# Editing a nanobody against a Lar family protein

The target is a restriction alleviation protein of the Lar family from Streptomycetaceae, possibly a single domain of it.

Target sequence: MTRTPRPGARCPVCGLDQGFDPWGSDGLTPSFAICSCCFIEFGYEDASNAGVMTARAAWIEAGCPWRGSVSERPAAWDPQVQLIDSLKLP

Starting nanobody, numbered sequentially like the target: QVQLVESGGGLVQAGGSLTLSCVASGRTDIIRRMGWFRQAPGKEREFVAAIRWIGDRTNYADSVKGRFTISRDDAKNTVYLQMNSLKPEETAVYYCAADRGYSGAYNAEGYEYWGQGTQVTVSS

The two are predicted to dock like this:
């Protein structure tokens, strides 16, 4: 089983900055927190590269929605910018 | 602000079944996960089950897998815990809790909103 390190604060699916490292400082320890944009659970949908690809494709097909609370959405948030950020992910 | 109200607790004989309900009201748009915890006298509050507010993801404590089922009715902002094959050691106050998604499902400290609890008593 191949484990892809997931360092940094960005969601592996939509690229949203979480404000913490969803996979810990080593990039290998999932938090099981939930992304406010695409609503994946860190350690579930993103546990494999295939899972990331499936979740990202579904999120893009839905129009790159902000699935969490609008009150938590940054005022300048834009689905096209979020799409571009997601395309910078491995 | 989120308010959570549990119902469905009661007295049941060992091997019996109960369904708990938790109705969420107020700012339910900020909920990312709902969970059930329980606390027996003299024990720490322990994780039972959780369900993601959107999608199909559920989590269960090992001690209840196969016997308990968590489910959600989106139209009613209600989460259910179906408890089958109940054991006397499952006597506890059962609490509903709501998580804003900043930590894992299993840790009570990650849940910001709590109901007042409903007593489940399983007689032998």
């Amino acid at each position: 089983m191949t484990r892809t390190p997931r360092p940094g604060a960005r969601c592996p699916v939509c690229g949203l900055d979480q404000g913490f490292d969803p996979w810990g400082s080593d990039g290998l320890t999932p938090s099981f927190a939930i992304c406010s944009c695409c609503f994946i659970e860190f350690g579930y949908e993103d546990a494999s590269n295939a899972g990331v690809m499936t979740a990202r494709a579904a999120w893009i097909e839905a129009g790159c929605p902000w699935r969490g609370s609008v009150s938590e959405r940054p005022a300048a948030w834009d689905p096209q910018v979020q799409l571009i950020d997601s395309l910078k992910l491995p | 602000q989120v308010q959570l109200v549990e119902s469905g607790g009661g007295l049941v004989q060992a091997g019996g079944s109960l369904t708990l309900s938790c109705v969420a009201s107020g700012r339910t748009d900020i909920i990312r996960r709902m969970g059930w915890f329980r606390q027996a006298p003299g024990k720490e509050r322990e994780f039972v089950a959780a369900i993601r507010w959107i999608g199909d993801r559920t989590n269960y404590a090992d001690s209840v897998k196969g016997r308990f089922t968590i489910s959600r009715d989106d139209a009613k902002n209600t989460v259910y815990l179906q408890m089958n094959s109940l054991k006397p050691e499952e006597t506890a106050v059962y609490y509903c809790a709501a998580d804003r998604g900043y930590s894992g499902a299993y840790n009570a400290e990650g849940y910001e909103y709590w109901g007042q609890g409903t007593q489940v008593t399983v007689s032998s």

All structures and binding effects here are computer predictions, not measurements.

## The CDR1 arginines and CDR3 glycines

Problem: The starting nanobody is the reference. What do R32K and R33E in its CDR1 do?

Solution: Computed binding goes down sharply, with no reliable placement on the target. In the reference, both arginines pack against target I34 and hydrogen-bond to the target backbone, and R32 forms a salt bridge with target E72. Lysine offers fewer hydrogen bonds and glutamate reverses a charge near acidic target residues, so either could be responsible.

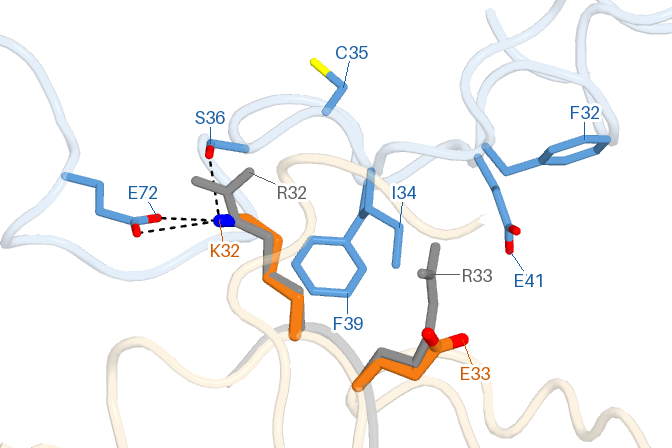
R32K and R33E near target F32, I34, F39 and E72, with old side chains gray, new ones orange and target residues blue. Dashes in these pictures mark polar contacts in a single prediction; only those that persist from model to model count as bonds in the text.

Problem: How does a variant with G101E and Y106K in CDR3 fare?

Solution: Predicted binding is greatly reduced, and the docking becomes uncertain. Binder G101 makes a backbone-to-backbone hydrogen bond with target I34, whereas Y106 only grazes target F32. The glycine is the likelier suspect.

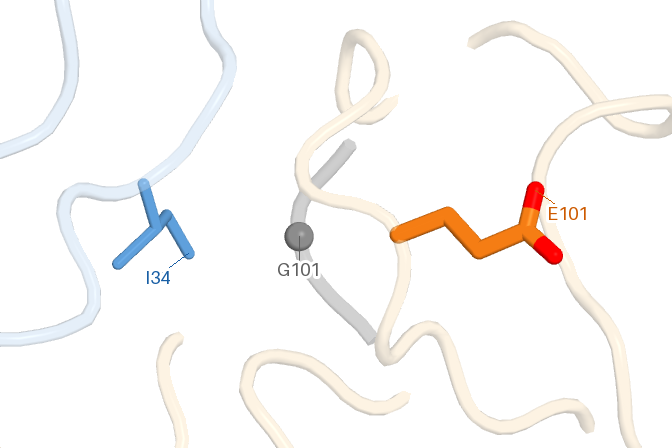
G101E beside target I34, with the variant overlaid on the reference pose.

Problem: What follows from combining D29S, N59R and G104I, one in each CDR?

Solution: Computed binding drops steeply, leaving no dependable pose. In the reference, D29 hydrogen-bonds to target S69, N59 brushes target E41, and the G104 backbone bonds to that of target S31. Branched isoleucine may crowd that close approach, though no edit is isolated.

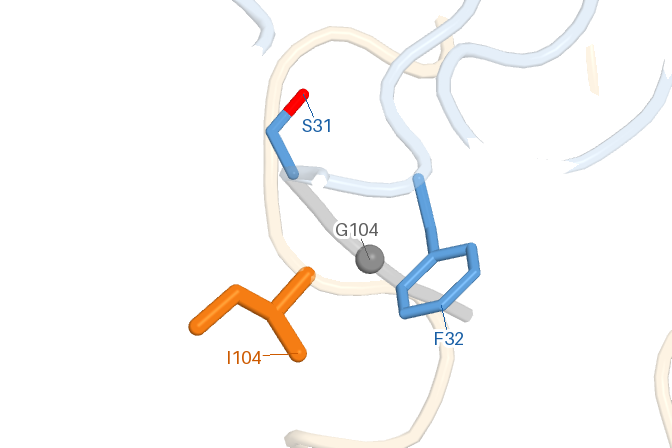
G104I near target S31 and F32, overlaid on the reference pose.

Problem: Suppose the binder takes R32V, R57W and S103M. What happens?

Solution: Predicted binding is much reduced, without a settled pose. Binder R32 and R57 pair with target E72 and E41 respectively, while S103 only skims target residues 31–33. Hydrophobic replacements cannot make those salt bridges, which may explain the loss.

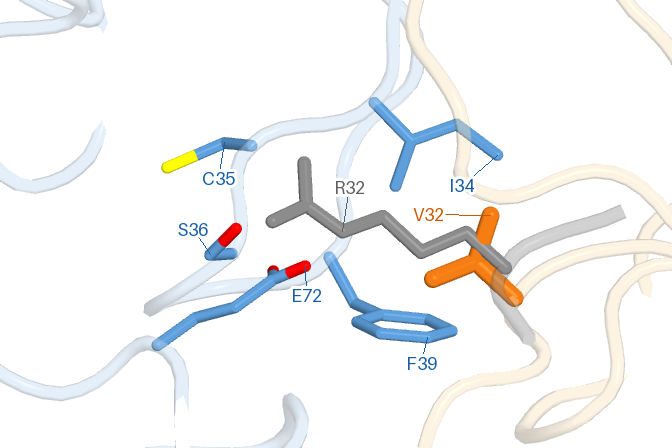
R32V beside target I34, S36, F39 and E72.

Problem: What about R32L with R33V in CDR1?

Solution: Computed binding goes far down, and no trustworthy pose emerges. Leucine and valine could in principle pack against target I34, but neither side chain can reproduce the arginines' hydrogen bonds. This patch apparently needs polar contacts as well.

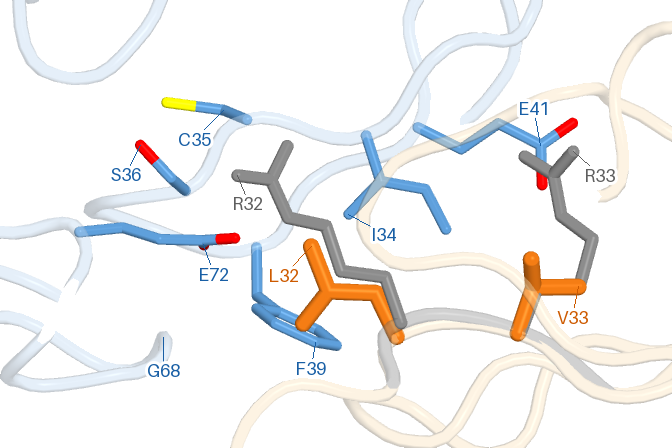
R32L and R33V near target I34, F39 and E72, overlaid on the reference pose.

Problem: What does G101E do by itself?

Solution: Predicted binding is heavily reduced, again with uncertain docking, so this edit suffices without Y106K. The binder's backbone bond to target I34 probably needs a closeness or loop shape that glycine allows.

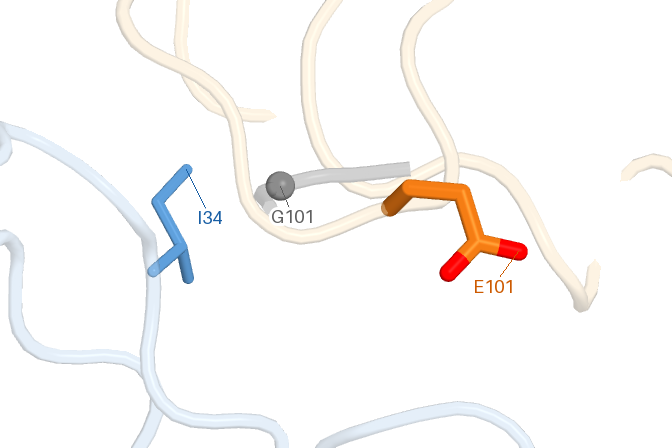
G101E next to target I34.

## CDR2 and the middle of CDR3

Problem: How does the binder respond to I31K in CDR1 plus R52K and I54P in CDR2?

Solution: Computed binding goes down. The reference touches target F39 through all three positions, I31 only faintly, and R52 also pairs with target E45. In the variant, K31 and P54 have no lasting contact, and K52 turns to target F32 and E41. The pose moves, gaining contacts elsewhere but losing three CDR1 hydrogen bonds, which suggests that holding F39 helps position the binder.

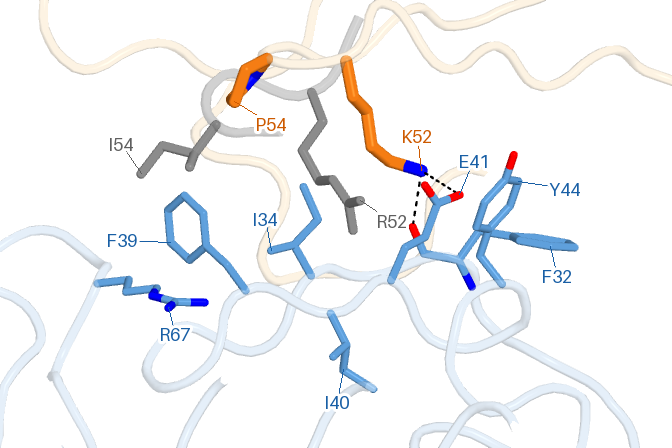
R52K and I54P among target F32, I34, F39 and E41.

Problem: What is the effect of G101Y in CDR3?

Solution: Predicted binding is sharply reduced, with no convincing placement. Neutral tyrosine fares as poorly as glutamate, pointing to bulk or backbone geometry beside target I34 more than charge.

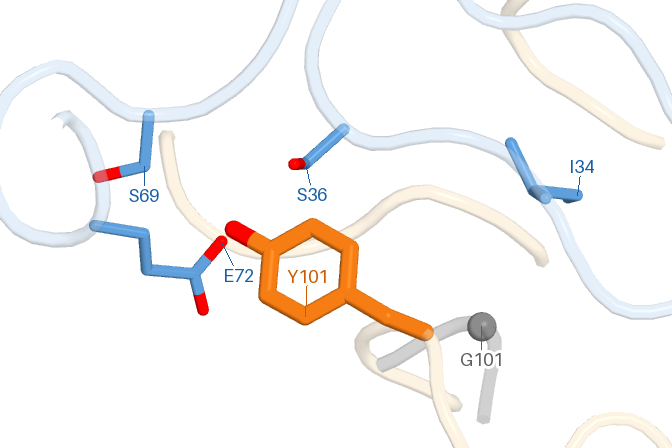
G101Y near target I34, S36 and E72, overlaid on the reference pose.

Problem: And G104K, in the same loop?

Solution: Computed binding goes down. The backbone bond to target S31 fades to a light touch, and CDR1 loses hydrogen bonds to target S69 and I34. Binder R52 gains a salt bridge with target E41 but stops packing on F39. A long side chain here seems to disturb the wider fit.

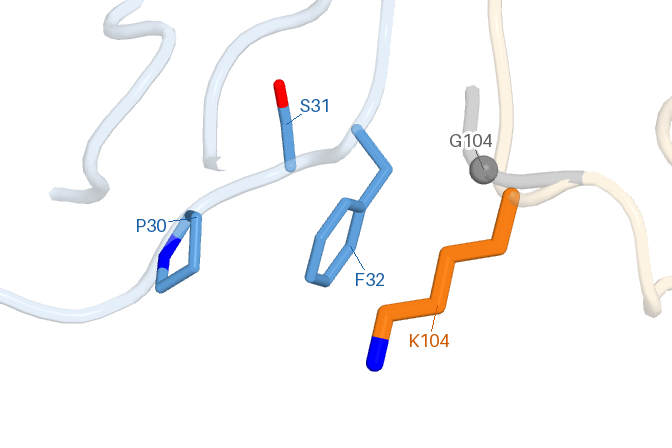
G104K beside target P30, S31 and F32.

Problem: Where does D29T in CDR1 with S103E in CDR3 lead?

Solution: Predicted binding is greatly reduced, and the pose is unreliable. Threonine may miss the hydrogen bond from binder D29 to target S69, or glutamate may fit badly where S103 skims target residues 31–33. The variant cannot separate these possibilities.

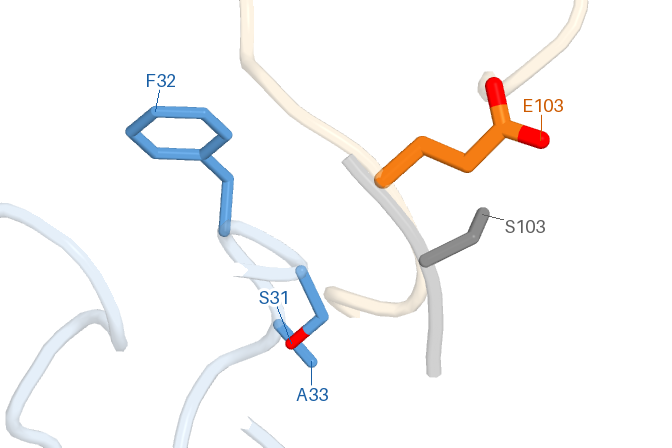
S103E near target S31, F32 and A33.

Problem: What do S103G, G104S and A108E do together in CDR3?

Solution: Predicted binding is improved, and this variant becomes the reference. Binder residue 104 trades its backbone bond to target S31 for packing on target F32. G103 still touches only lightly, and E108 makes no lasting contact. Binder R33 gains a salt bridge with target E41, while R32 loses its bond to I34 and its packing on S36. Small residues may let the loop settle better, but credit belongs to the set.

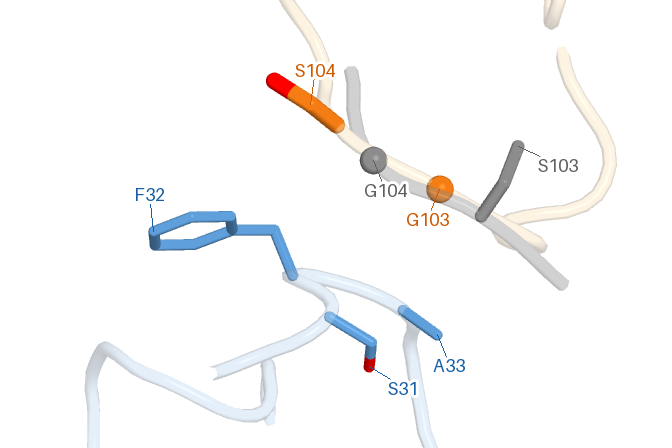
G104S and S103G beside target S31, F32 and A33.

Problem: On this reference, what comes of I54S in CDR2 and G101R in CDR3?

Solution: Computed binding falls a long way. Serine keeps I54's contact with target F39 but not with target R67. R101 loses the backbone bond to target I34, and neighbouring R100 loses its salt bridge with target E72, although Y102 reaches target F20. This fits the earlier glycine replacements, but I54S may contribute.

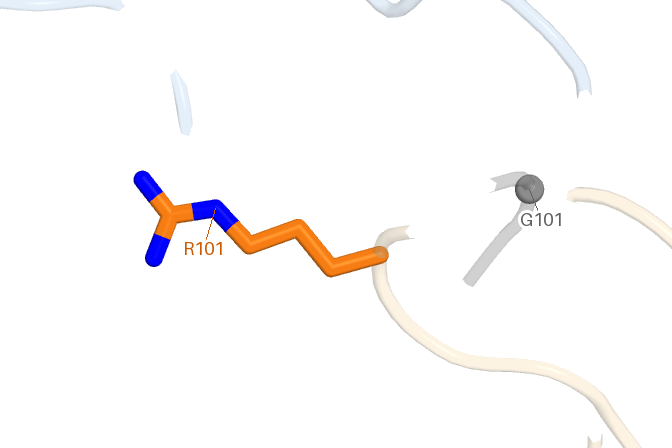
G101R with the old binder overlaid on the new pose, and no target residue near enough to draw.

## CDR1 and CDR2 around target F39 and its neighbours

Problem: Does I30L in CDR1 change anything?

Solution: Predicted binding is essentially unchanged, and the reference stays. Both isomers only brush target S69 and S71, so their shape probably matters little here.

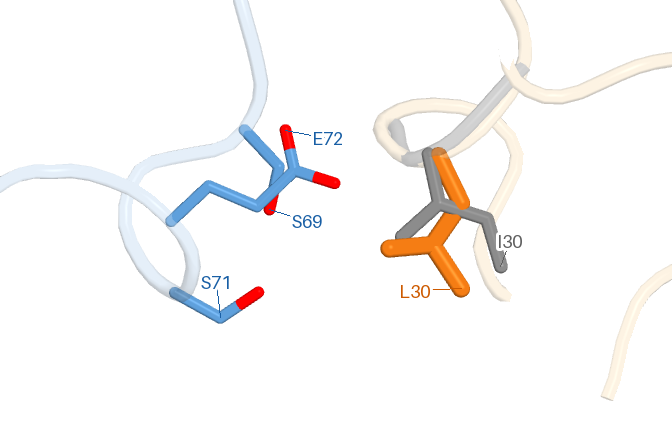
I30L near target S69, S71 and E72.

Problem: How does W53R in CDR2 turn out?

Solution: Computed binding goes up, and the edit is carried forward. Tryptophan packs on target F39, whereas arginine only grazes F39, R67 and G68. Meanwhile binder R32 regains its bond to target I34 and its packing on S36. Removing the bulky ring may let CDR1 sit closer.

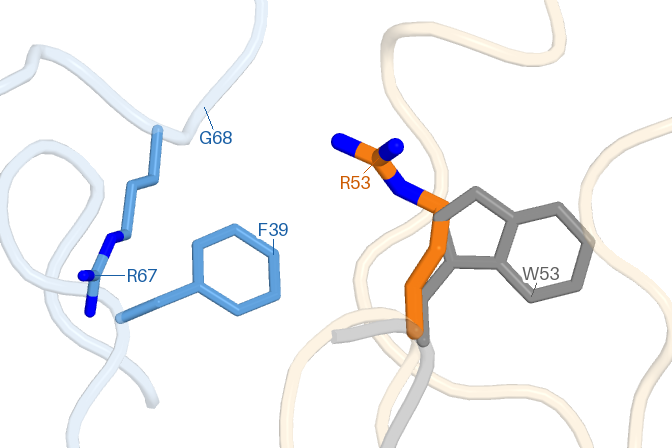
W53R beside target F39, R67 and G68.

Problem: What happens with I30L and R32Y together in CDR1?

Solution: Predicted binding is improved, giving a new reference with both edits. Tyrosine gives up the salt bridge with target E72 and the bond to I34. It keeps packing on target I34, S36 and F39, adds G68, and hydrogen-bonds to S36 and the S69 backbone. Binder Y102 now bonds to target E72, while R27 lets go of target S71.

L30 remains peripheral and was neutral on an earlier reference, so R32Y is the probable cause. Its ring and hydroxyl combine packing with hydrogen bonding, as valine and leucine cannot.

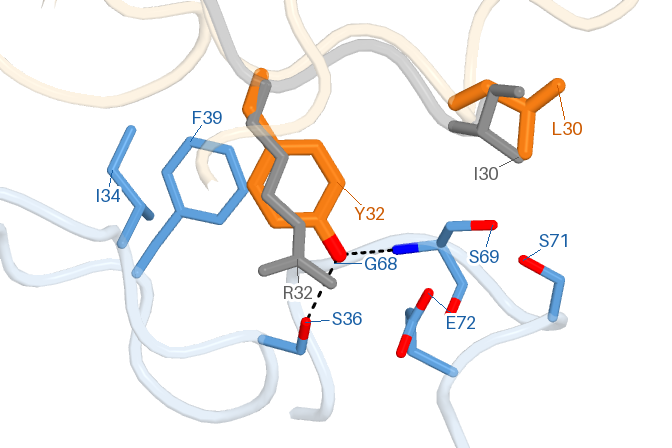
R32Y and I30L among target I34, S36, F39, G68 and S69.

Problem: What does I54M do in CDR2?

Solution: Computed binding goes down steeply. Methionine packs on target F39 and R67 just as isoleucine does, and binder R57 even gains a salt bridge with target E45. The contacts do not explain this loss.

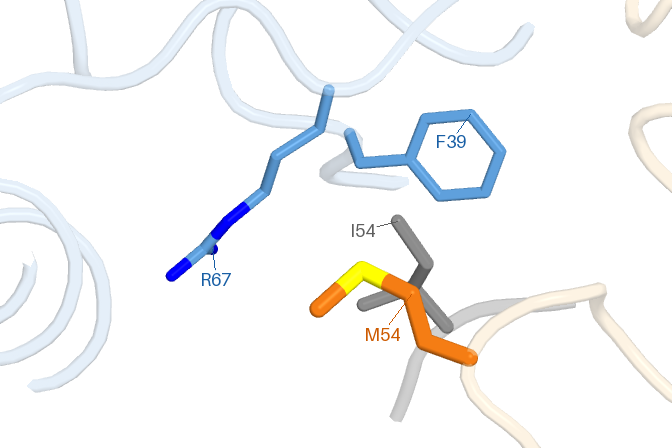
I54M against target F39 and R67.

Problem: How do R33N in CDR1 and R53L in CDR2 affect the binder?

Solution: Predicted binding is much reduced, with no credible pose. In the reference, R33 bonds to the target F32 backbone and pairs with E41, while R53 now packs on target F39 and bonds to the R67 backbone. Asparagine is short and uncharged, and leucine's side chain cannot hydrogen-bond, so either may be at fault.

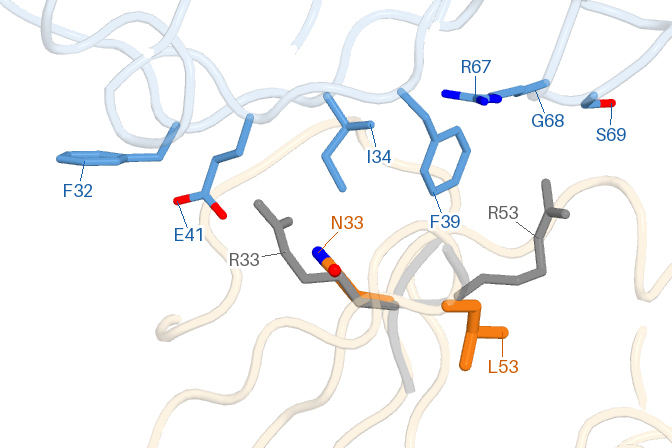
R33N and R53L near target F32, F39, E41 and R67, overlaid on the reference pose.

## What this target wants

The best design carries I30L, R32Y, W53R, S103G, G104S and A108E. Its interface is confidently modelled, and its predicted binding is far better than the starting nanobody's.

Final sequence: QVQLVESGGGLVQAGGSLTLSCVASGRTDLIYRMGWFRQAPGKEREFVAAIRRIGDRTNYADSVKGRFTISRDDAKNTVYLQMNSLKPEETAVYYCAADRGYGSAYNEEGYEYWGQGTQVTVSS

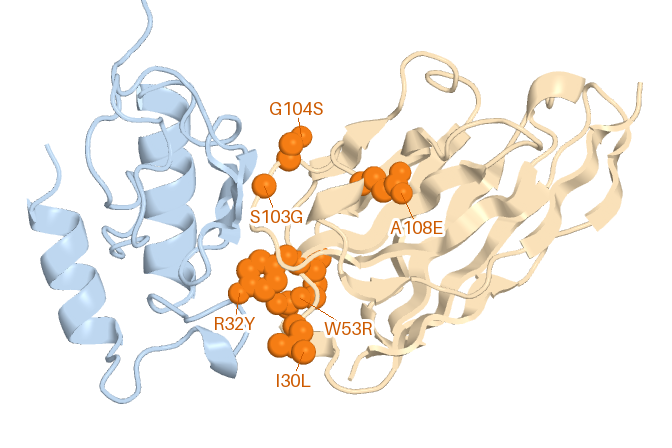
The final complex, with the target pale blue, the binder pale orange and changed side chains as orange spheres.

The predictions favor covering target I34 and F39 with side chains that both pack and hydrogen-bond: tyrosine at binder position 32 and arginines at 33, 52 and 53, supported by isoleucine at 54. Around this patch, binder arginines meet the target's glutamates, with R33 and R57 at E41, R52 at E45 and R100 at E72. Binder D29 and Y102 add hydrogen bonds to target S69 and E72.

In CDR3, the predictions favor glycine at 101 for its backbone bond to target I34, and small residues at 103 and 104. They argue against bulky side chains at 101 or 104, methionine at 54 and, on evidence from combined edits only, aliphatic residues at 32 or the loss of arginine at 33.